Biochemist: What is the target, and where does the nanobody sit?

Structural biologist: It is a DUF2948 family protein from Alphaproteobacteria, possibly a single domain. The site lies mostly on β-strands and neighboring loops. Every structure and outcome here is computed, not measured.

Biochemist: The target sequence is MSDPLKIMGRSPEEVTILSGLLQDTTVRVGDIAWLAEEHRFAFVGNRFRWEKKRRFLRPKGERVRTGFHMNGILEAKLHGIDLSQKDEVLALLDIEAHENGDDFFILINFADGKGIRLKAECIEAMLSDLSDDWEALARPHHDA

The starting nanobody, numbered sequentially along its chain, is EVQLVESGGGLVQAGGSLRLSCVASGITISNKNMAWYRQPPGNERDWVATITSSRTEYADSVKGRFTVSRDNAKNTLYLQMNSLEPEDTATYYCWDMLLDIWGQGTLVTVSS

Predicted starting complex, target first:
């Protein structure tokens, strides 16, 4: 495995870069977490390695386990996503960050009209590949 | 105050076409994420189409027949519906995804 990515985004433009790297990421509904008391939103998924590109079959090319999280999240609202269907797999299309006065709105768009809308006080996003393709899902946790 | 007002619905025979409009006020819709949904009689709202700054996406049931677009000069979102089928009968709503604001809807009835 080549070098895992670890990339931070602190502006709407930088979120667009992360969005490109996350295109076609598959995410299980059960691997999405909204940690309201920590102001953190996160998911773990299987990211296509756009930076390595290899000829691939169906489904798309080589994938790696990756975690994505955002800090400073004040509100989270899902649309078209049934949280009881924990094994449902979502296909990520893009992530957009939009200024709204003193705050930001983040749209995480999945295929089939499904998505997540976040209200954020700042842009602080992190994409972190897991060091092992078969590693257990990395989930945000509360402070101990 | 932000409002979305749909229009252009009506009765049309199968195989026909309609163009729905969603006029926005209180916001500019250029580069905004907007969507069309429909609610068939007695059913829940179903996603129809999405338009963003970079892409459009369609439900499988309408792909190839419906086209979403917008006219920035008129601050209006459109849904061009061709080859209409009776199963397309529904109240159609536009949605501003960012603000989470819906219009009041416009009824489309497709008869055999």
């Amino acid at each position: 495995m080549s070098d895992p990515l670890k990339i931070m985004g602190r502006s709407p433009e930088e979120v667009t870069i992360l969005s490109g790297l996350l295109q076609d990421t598959t995410v299980r509904v059960g691997d999405i977490a909204w940690l309201a008391e920590e102001h953190r939103f996160a998911f773990v998924g299987n990211r296509f390695r756009w930076e390595k590109k290899r000829r691939f079959l169906r489904p798309k090319g080589e994938r790696v386990r990756t975690g994505f999280h955002m800090n400073g999240i004040l509100e989270a609202k899902l649309h078209g996503i049934d949280l009881s269907q924990k094994d449902e797999v979502l296909a990520l299309l893009d992530i957009e960050a939009h200024e709204n006065g003193d705050d930001f709105f983040i749209l995480i768009n999945f295929a089939d009209g499904k998505g997540i809308r976040l209200k954020a006080e700042c842009i602080e996003a992190m994409l972190s590949d897991l060091s092992d393709d078969w590693e257990a899902l990395a989930r945000p946790h509360h402070d101990a | 105050e932000v409002q979305l007002v749909e229009s252009g619905g009506g009765l049309v025979q199968a195989g026909g076409s309609l163009r729905l409009s969603c006029v926005a006020s209180g916001i500019t819709i250029s580069n905004k994420n907007m969507a069309w949904y429909r609610q068939p009689p007695g059913n829940e709202r179903d996603w129809v189409a999405t338009i963003t700054s970079s892409r459009t996406e369609y439900a499988d049931s309408v792909k190839g027949r419906f086209t979403v677009s917008r006219d920035n000069a008129k601050n209006t979102l459109y849904l061009q519906m061709n080859s209409l089928e009776p199963e397309d009968t529904a109240t159609y709503y536009c949605w501003d995804m960012l603000l989470d604001i819906w219009g009041q809807g416009t009824l489309v009835t497709v008869s055999s």

What does the nanobody edit p.Leu98Ala do?

Structural biologist: Predicted affinity falls sharply. In CDR3, Leu98 rests against target His98, Phe105 and Leu107, and its backbone hydrogen-bonds to Arg117. With alanine, no reliable complex emerges, suggesting that the starting design leans on this packing.

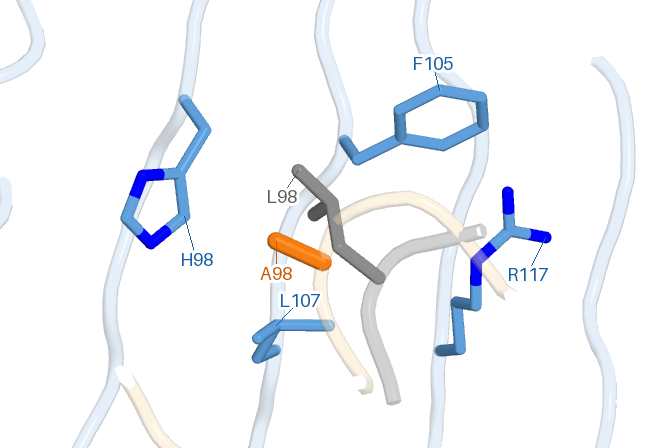
The edit p.Leu98Ala beside target His98, Phe105, Leu107 and Arg117, with the old side chain gray, the new one orange and target residues blue. In every panel, a dashed line is a polar contact in that particular model; the text follows the consensus of the predictions, so the two can differ.

Biochemist: What about p.Thr52Val+p.Arg55Lys+p.Leu98Arg+p.Leu99Phe?

Structural biologist: It ranks far lower, with no dependable placement. Thr52 and Leu99 only graze the target, but Arg55 in CDR2 forms a salt bridge with target Asp94. Putting charge into Leu98's largely hydrophobic patch may hurt, though no edit is isolated.

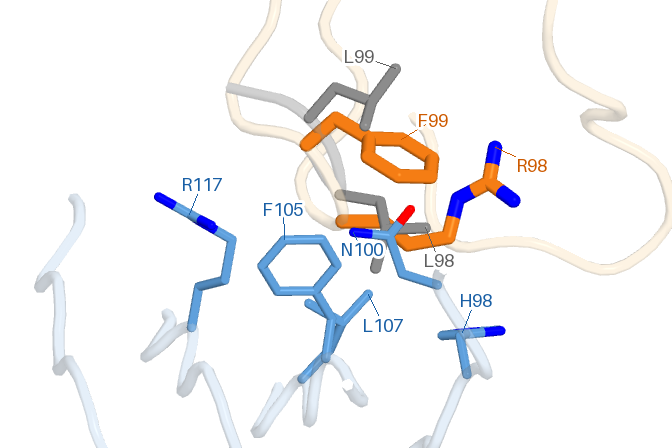
The edits p.Leu98Arg and p.Leu99Phe near target His98, Phe105, Leu107 and Arg117.

Biochemist: And p.Arg55Val+p.Glu57Arg+p.Leu98Asp+p.Leu99Thr?

Structural biologist: This is computed to be strongly unfavorable. It removes the side chains that pair with target Asp94, hydrogen-bond to Asp112's backbone and cover Phe105. Its pose is too uncertain to reveal replacement contacts.

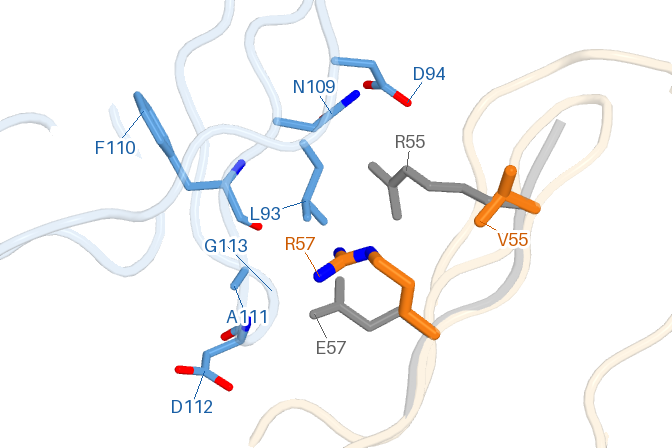
The edits p.Glu57Arg and p.Arg55Val, laid onto the template's pose, near target Leu93, Asp94 and Asp112.

Biochemist: How does p.Arg55Asn+p.Met97Pro+p.Leu98Ser+p.Asp100Val fare?

Structural biologist: Predicted affinity drops steeply, and the pose is unresolved. Neither Asn55 nor Val100 can preserve the salt bridges to target Asp94 and Lys77, and proline may distort CDR3.

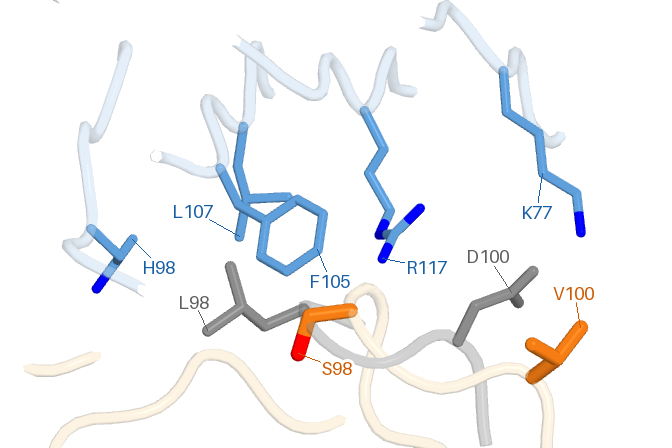
The edits p.Asp100Val and p.Leu98Ser, laid onto the template's pose, near target Lys77, Phe105 and Arg117.

Biochemist: What happens with p.Glu57Tyr?

Structural biologist: It ranks much lower, without a credible pose. Glu57 in CDR2 sits near the like charge of target Asp112, yet hydrogen-bonds to that residue's backbone. The bond may outweigh the repulsion, or the ring may fit poorly.

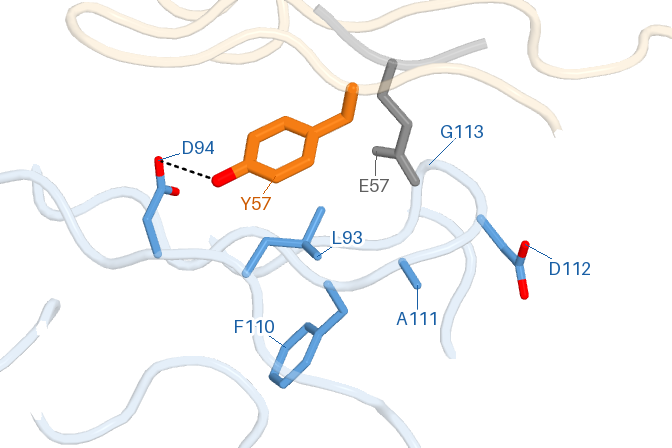
The edit p.Glu57Tyr near target Ala111, Asp112 and Gly113.

Biochemist: And p.Asn33Thr+p.Ser53Pro+p.Ser54Arg+p.Arg55Phe?

Structural biologist: Predicted affinity rises greatly, and this becomes the template. In CDR1, Asn33 hydrogen-bonds to target Glu96 and touches Leu107; Thr33 keeps a bond to Glu96, adds a backbone bond there and reaches Asn109. Neither serine has a steady contact, whereas Pro53 rests on target Glu96 and Arg54 brushes the surface. Phe55 trades the salt bridge for packing against target Gln23, Leu93 and Asp94, and the binder's Met97 settles against Gly115. The credit belongs to the set.

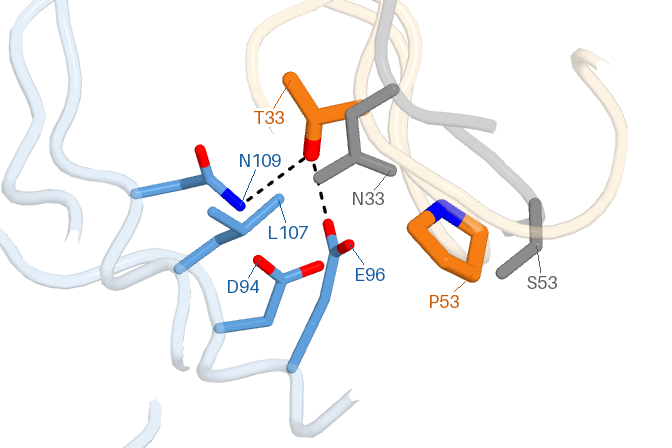
The edits p.Asn33Thr and p.Ser53Pro beside target Asp94, Glu96, Leu107 and Asn109.

Biochemist: What does p.Leu98Ala do on this template?

Structural biologist: The rank is essentially unchanged, so Leu98 stays. Alanine loses target His98 but keeps Phe105, Leu107 and the backbone bond to Arg117, while the binder's Lys32 picks up His98. The remodeled CDR1 and CDR2 probably make the leucine less critical.

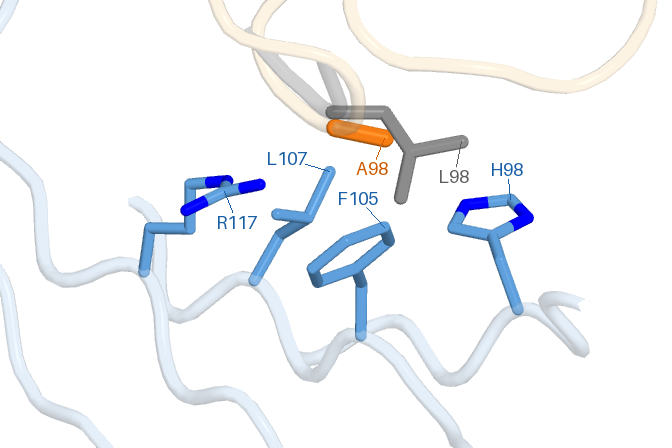
The edit p.Leu98Ala beside target His98, Phe105, Leu107 and Arg117.

Biochemist: How about p.Pro53Leu?

Structural biologist: It ranks higher and is carried forward. Leu53 still lies against target Glu96 and adds a backbone hydrogen bond to it. Proline lacks a backbone NH, which may explain the gain, although leucine's shape could also help position the loop.

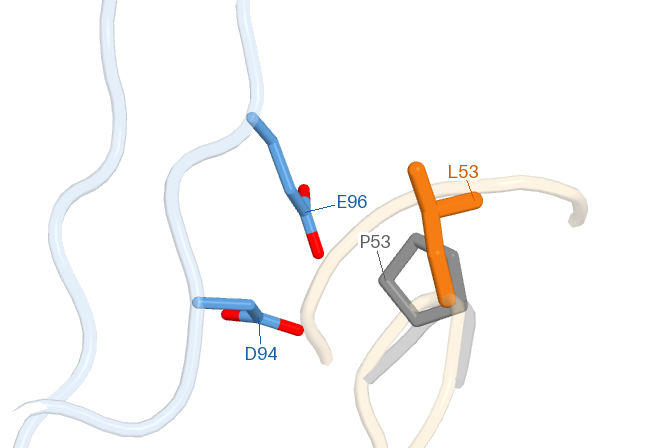
The edit p.Pro53Leu near target Asp94 and Glu96.

Biochemist: And p.Asp100Glu?

Structural biologist: That edit is computed to be unfavorable. Asp100 forms a salt bridge with target Lys77 and leans on Arg117. Glutamate bridges to both, but the binder's Met97 loses its backbone bond to Arg117. The extra length may shift CDR3.

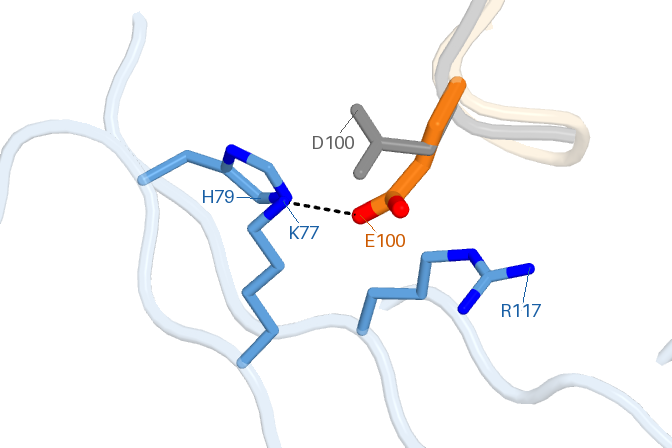
The edit p.Asp100Glu near target Lys77, His79 and Arg117.

Biochemist: What of p.Arg54Tyr+p.Phe55Trp+p.Met97Phe+p.Leu98Val?

Structural biologist: Predicted affinity falls a long way, with no trustworthy pose. In the template, Arg54 hydrogen-bonds to target Gln23, and Met97 fits against Leu107 and Gly115. The larger rings may crowd these surfaces.

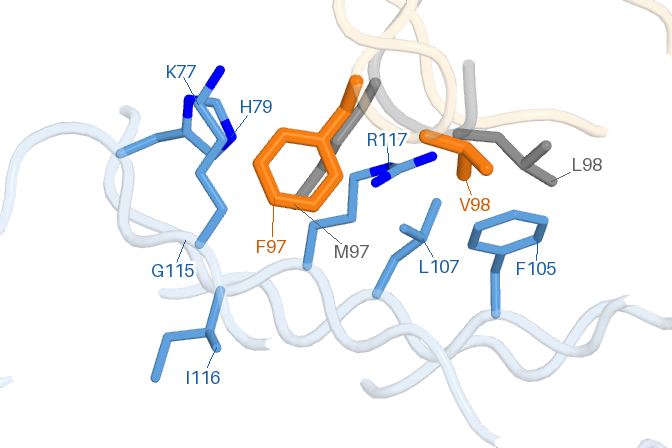
The edits p.Met97Phe and p.Leu98Val, laid onto the template's pose, near target Phe105, Leu107, Gly115 and Arg117.

Biochemist: And p.Lys32Arg+p.Thr33Asn+p.Leu53Pro+p.Glu57Lys?

Structural biologist: The variant ranks lower. Asn33 still hydrogen-bonds to target Glu96 and Asn109, but the backbone bonds from binder positions 33 and 53 to Glu96 disappear. Arg32 finds no steady partner, and Lys57 leaves target Ala111 and Asp112 for Leu93. Binder Thr52 and Arg54 also lose their bonds to target Asp94 and Gln23.

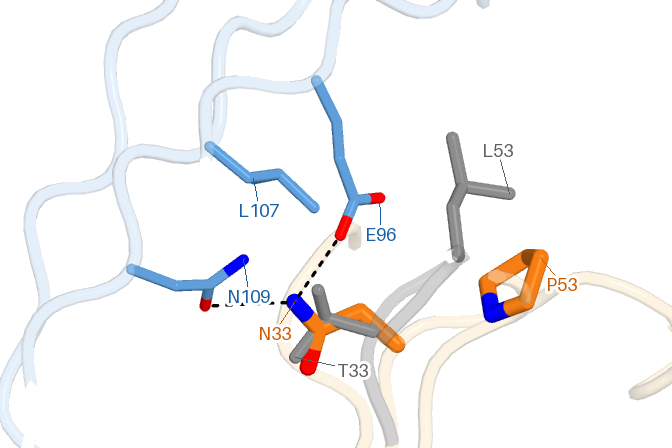
The edits p.Thr33Asn and p.Leu53Pro near target Glu96, Leu107 and Asn109.

Biochemist: What about p.Lys32Arg+p.Thr33Asn+p.Leu53Ala+p.Met97Arg?

Structural biologist: Predicted affinity holds about level, and the template stays. The same bonds to target Glu96, Asp94 and Gln23 vanish. However, Arg97 keeps methionine's packing and hydrogen-bonds to target Asn109 and the backbones of Ile108 and Ile116, while binder Tyr37 engages His79. These gains plausibly offset the losses.

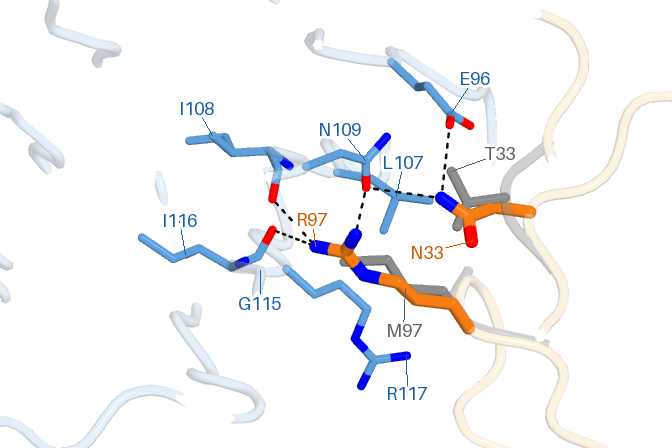
The edits p.Met97Arg and p.Thr33Asn among target Glu96, Leu107, Ile108, Asn109 and Ile116.

Biochemist: And p.Lys32Ser alone?

Structural biologist: It ranks about the same and is not kept. Both side chains merely skim the target around Glu96 and His98. Binder Arg54 loses its bond to target Gln23, so that bond seems dispensable.

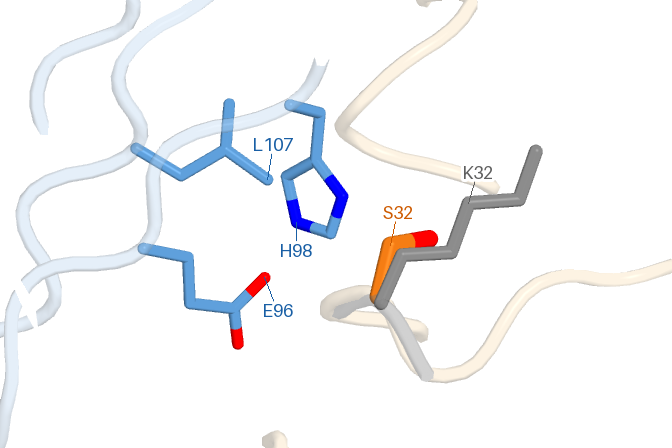
The edit p.Lys32Ser near target Glu96, His98 and Leu107.

Biochemist: How does p.Thr50Gln+p.Glu57Met+p.Met97Glu+p.Leu98Trp compare?

Structural biologist: It is computed to be highly unfavorable. Position 50 remains marginal, and Trp98 extends its packing to target Glu96. But Met57 gives up the bond to target Asp112, Glu97 abandons Gly115 and Arg117 for His79, and Thr33 loses its backbone bond to Glu96. Added bulk apparently cannot make up for this.

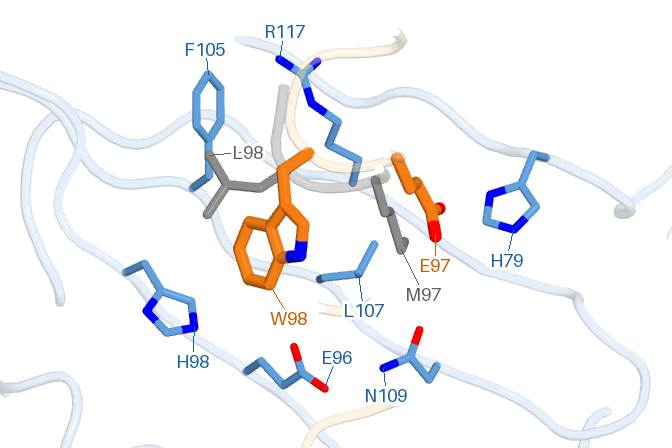
The edits p.Leu98Trp and p.Met97Glu near target His79, Glu96, Phe105 and Arg117.

Biochemist: And p.Thr50Phe+p.Leu53Val+p.Met97Phe+p.Leu98Gly?

Structural biologist: It ranks far lower and yields no convincing complex. Rings replace side chains near target Gly113 and Gly115, where room may be limited, and glycine could loosen CDR3. The cause cannot be singled out.

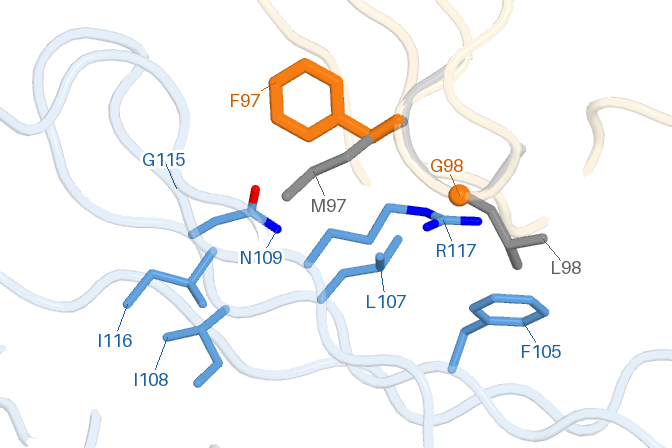
The edits p.Met97Phe and p.Leu98Gly, laid onto the template's pose, near target Phe105, Leu107 and Gly115.

Biochemist: What does p.Phe55Tyr do?

Structural biologist: Predicted affinity falls. Tyrosine keeps target Leu93 but loses Gln23 and Asp94, while binder Leu53 and Arg54 lose their hydrogen bonds to Glu96 and Gln23. Accommodating the hydroxyl probably displaces CDR2.

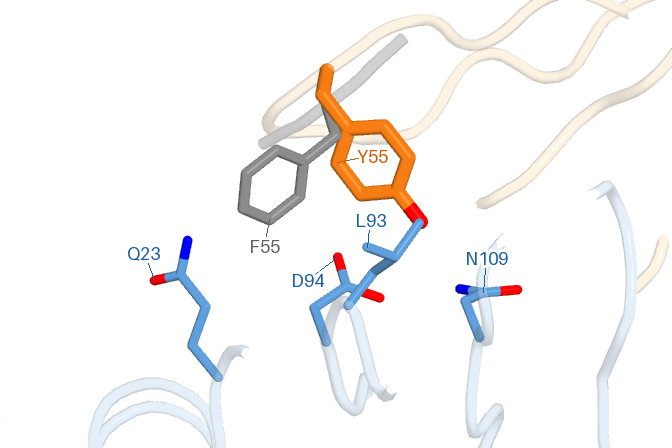
The edit p.Phe55Tyr near target Gln23, Leu93, Asp94 and Asn109.

Biochemist: And p.Thr33Arg+p.Leu53Gly+p.Leu98Ile+p.Asp100Glu?

Structural biologist: This ranks much lower. Ile98 preserves leucine's contacts, and Glu100 keeps target Lys77 while reaching His79. However, Arg33 bonds to target Asn109 and Gly113 rather than Glu96, Gly53 makes no steady contact, and Thr52 releases Asp94. Losing the hold on Glu96 likely contributes, as may Glu100, which is unfavorable alone.

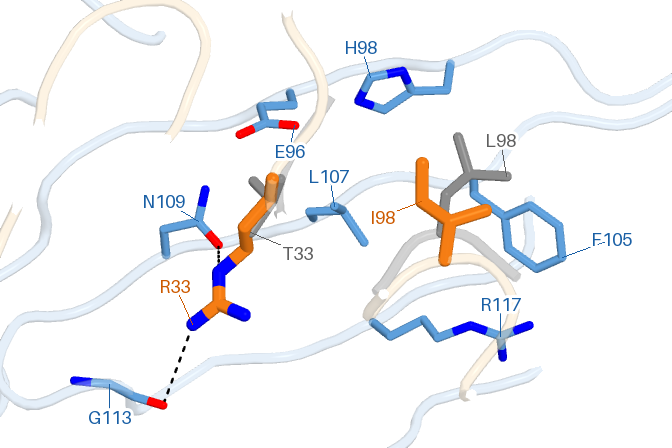
The edits p.Leu98Ile and p.Thr33Arg near target Glu96, Phe105, Asn109 and Gly113.

Biochemist: Which design is best overall?

Structural biologist: The one carrying p.Asn33Thr+p.Ser53Leu+p.Ser54Arg+p.Arg55Phe. It ranks far above the start, with a confidently predicted interface.

Its sequence is EVQLVESGGGLVQAGGSLRLSCVASGITISNKTMAWYRQPPGNERDWVATITLRFTEYADSVKGRFTVSRDNAKNTLYLQMNSLEPEDTATYYCWDMLLDIWGQGTLVTVSS

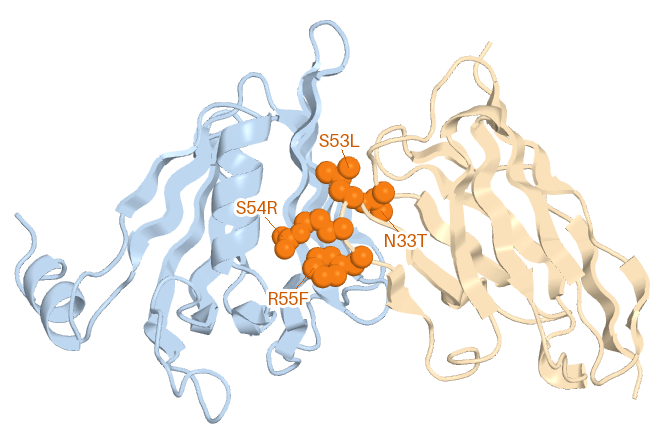
The whole final complex, with the target pale blue, the binder pale orange and side chains that differ from the start as orange spheres.

Biochemist: So what does this target want from a binder?

Structural biologist: The predictions favor Thr33 and Leu53 holding target Glu96 through backbone hydrogen bonds, Thr52 bonding to Asp94, and a plain phenyl ring at binder position 55 against Gln23, Leu93 and Asp94. They favor keeping Glu57 beside target Asp112 despite the like charge.

In CDR3, they favor a long, flexible side chain at 97, methionine or possibly arginine, along target Leu107 and Gly115. Leucine suits 98, over target Phe105, though alanine suffices once CDR1 and CDR2 are remodeled, and the short Asp100 suits target Lys77. Binder Trp47 and Trp95, never varied, pack against the target's Asp112–Gly113 loop and His79 respectively, while binder position 32 tolerates serine.

The predictions argue against proline at 53, tyrosine at 55 or 57, and glutamate at 100. More broadly, they disfavor buying extra side-chain contact at the expense of backbone hydrogen bonds.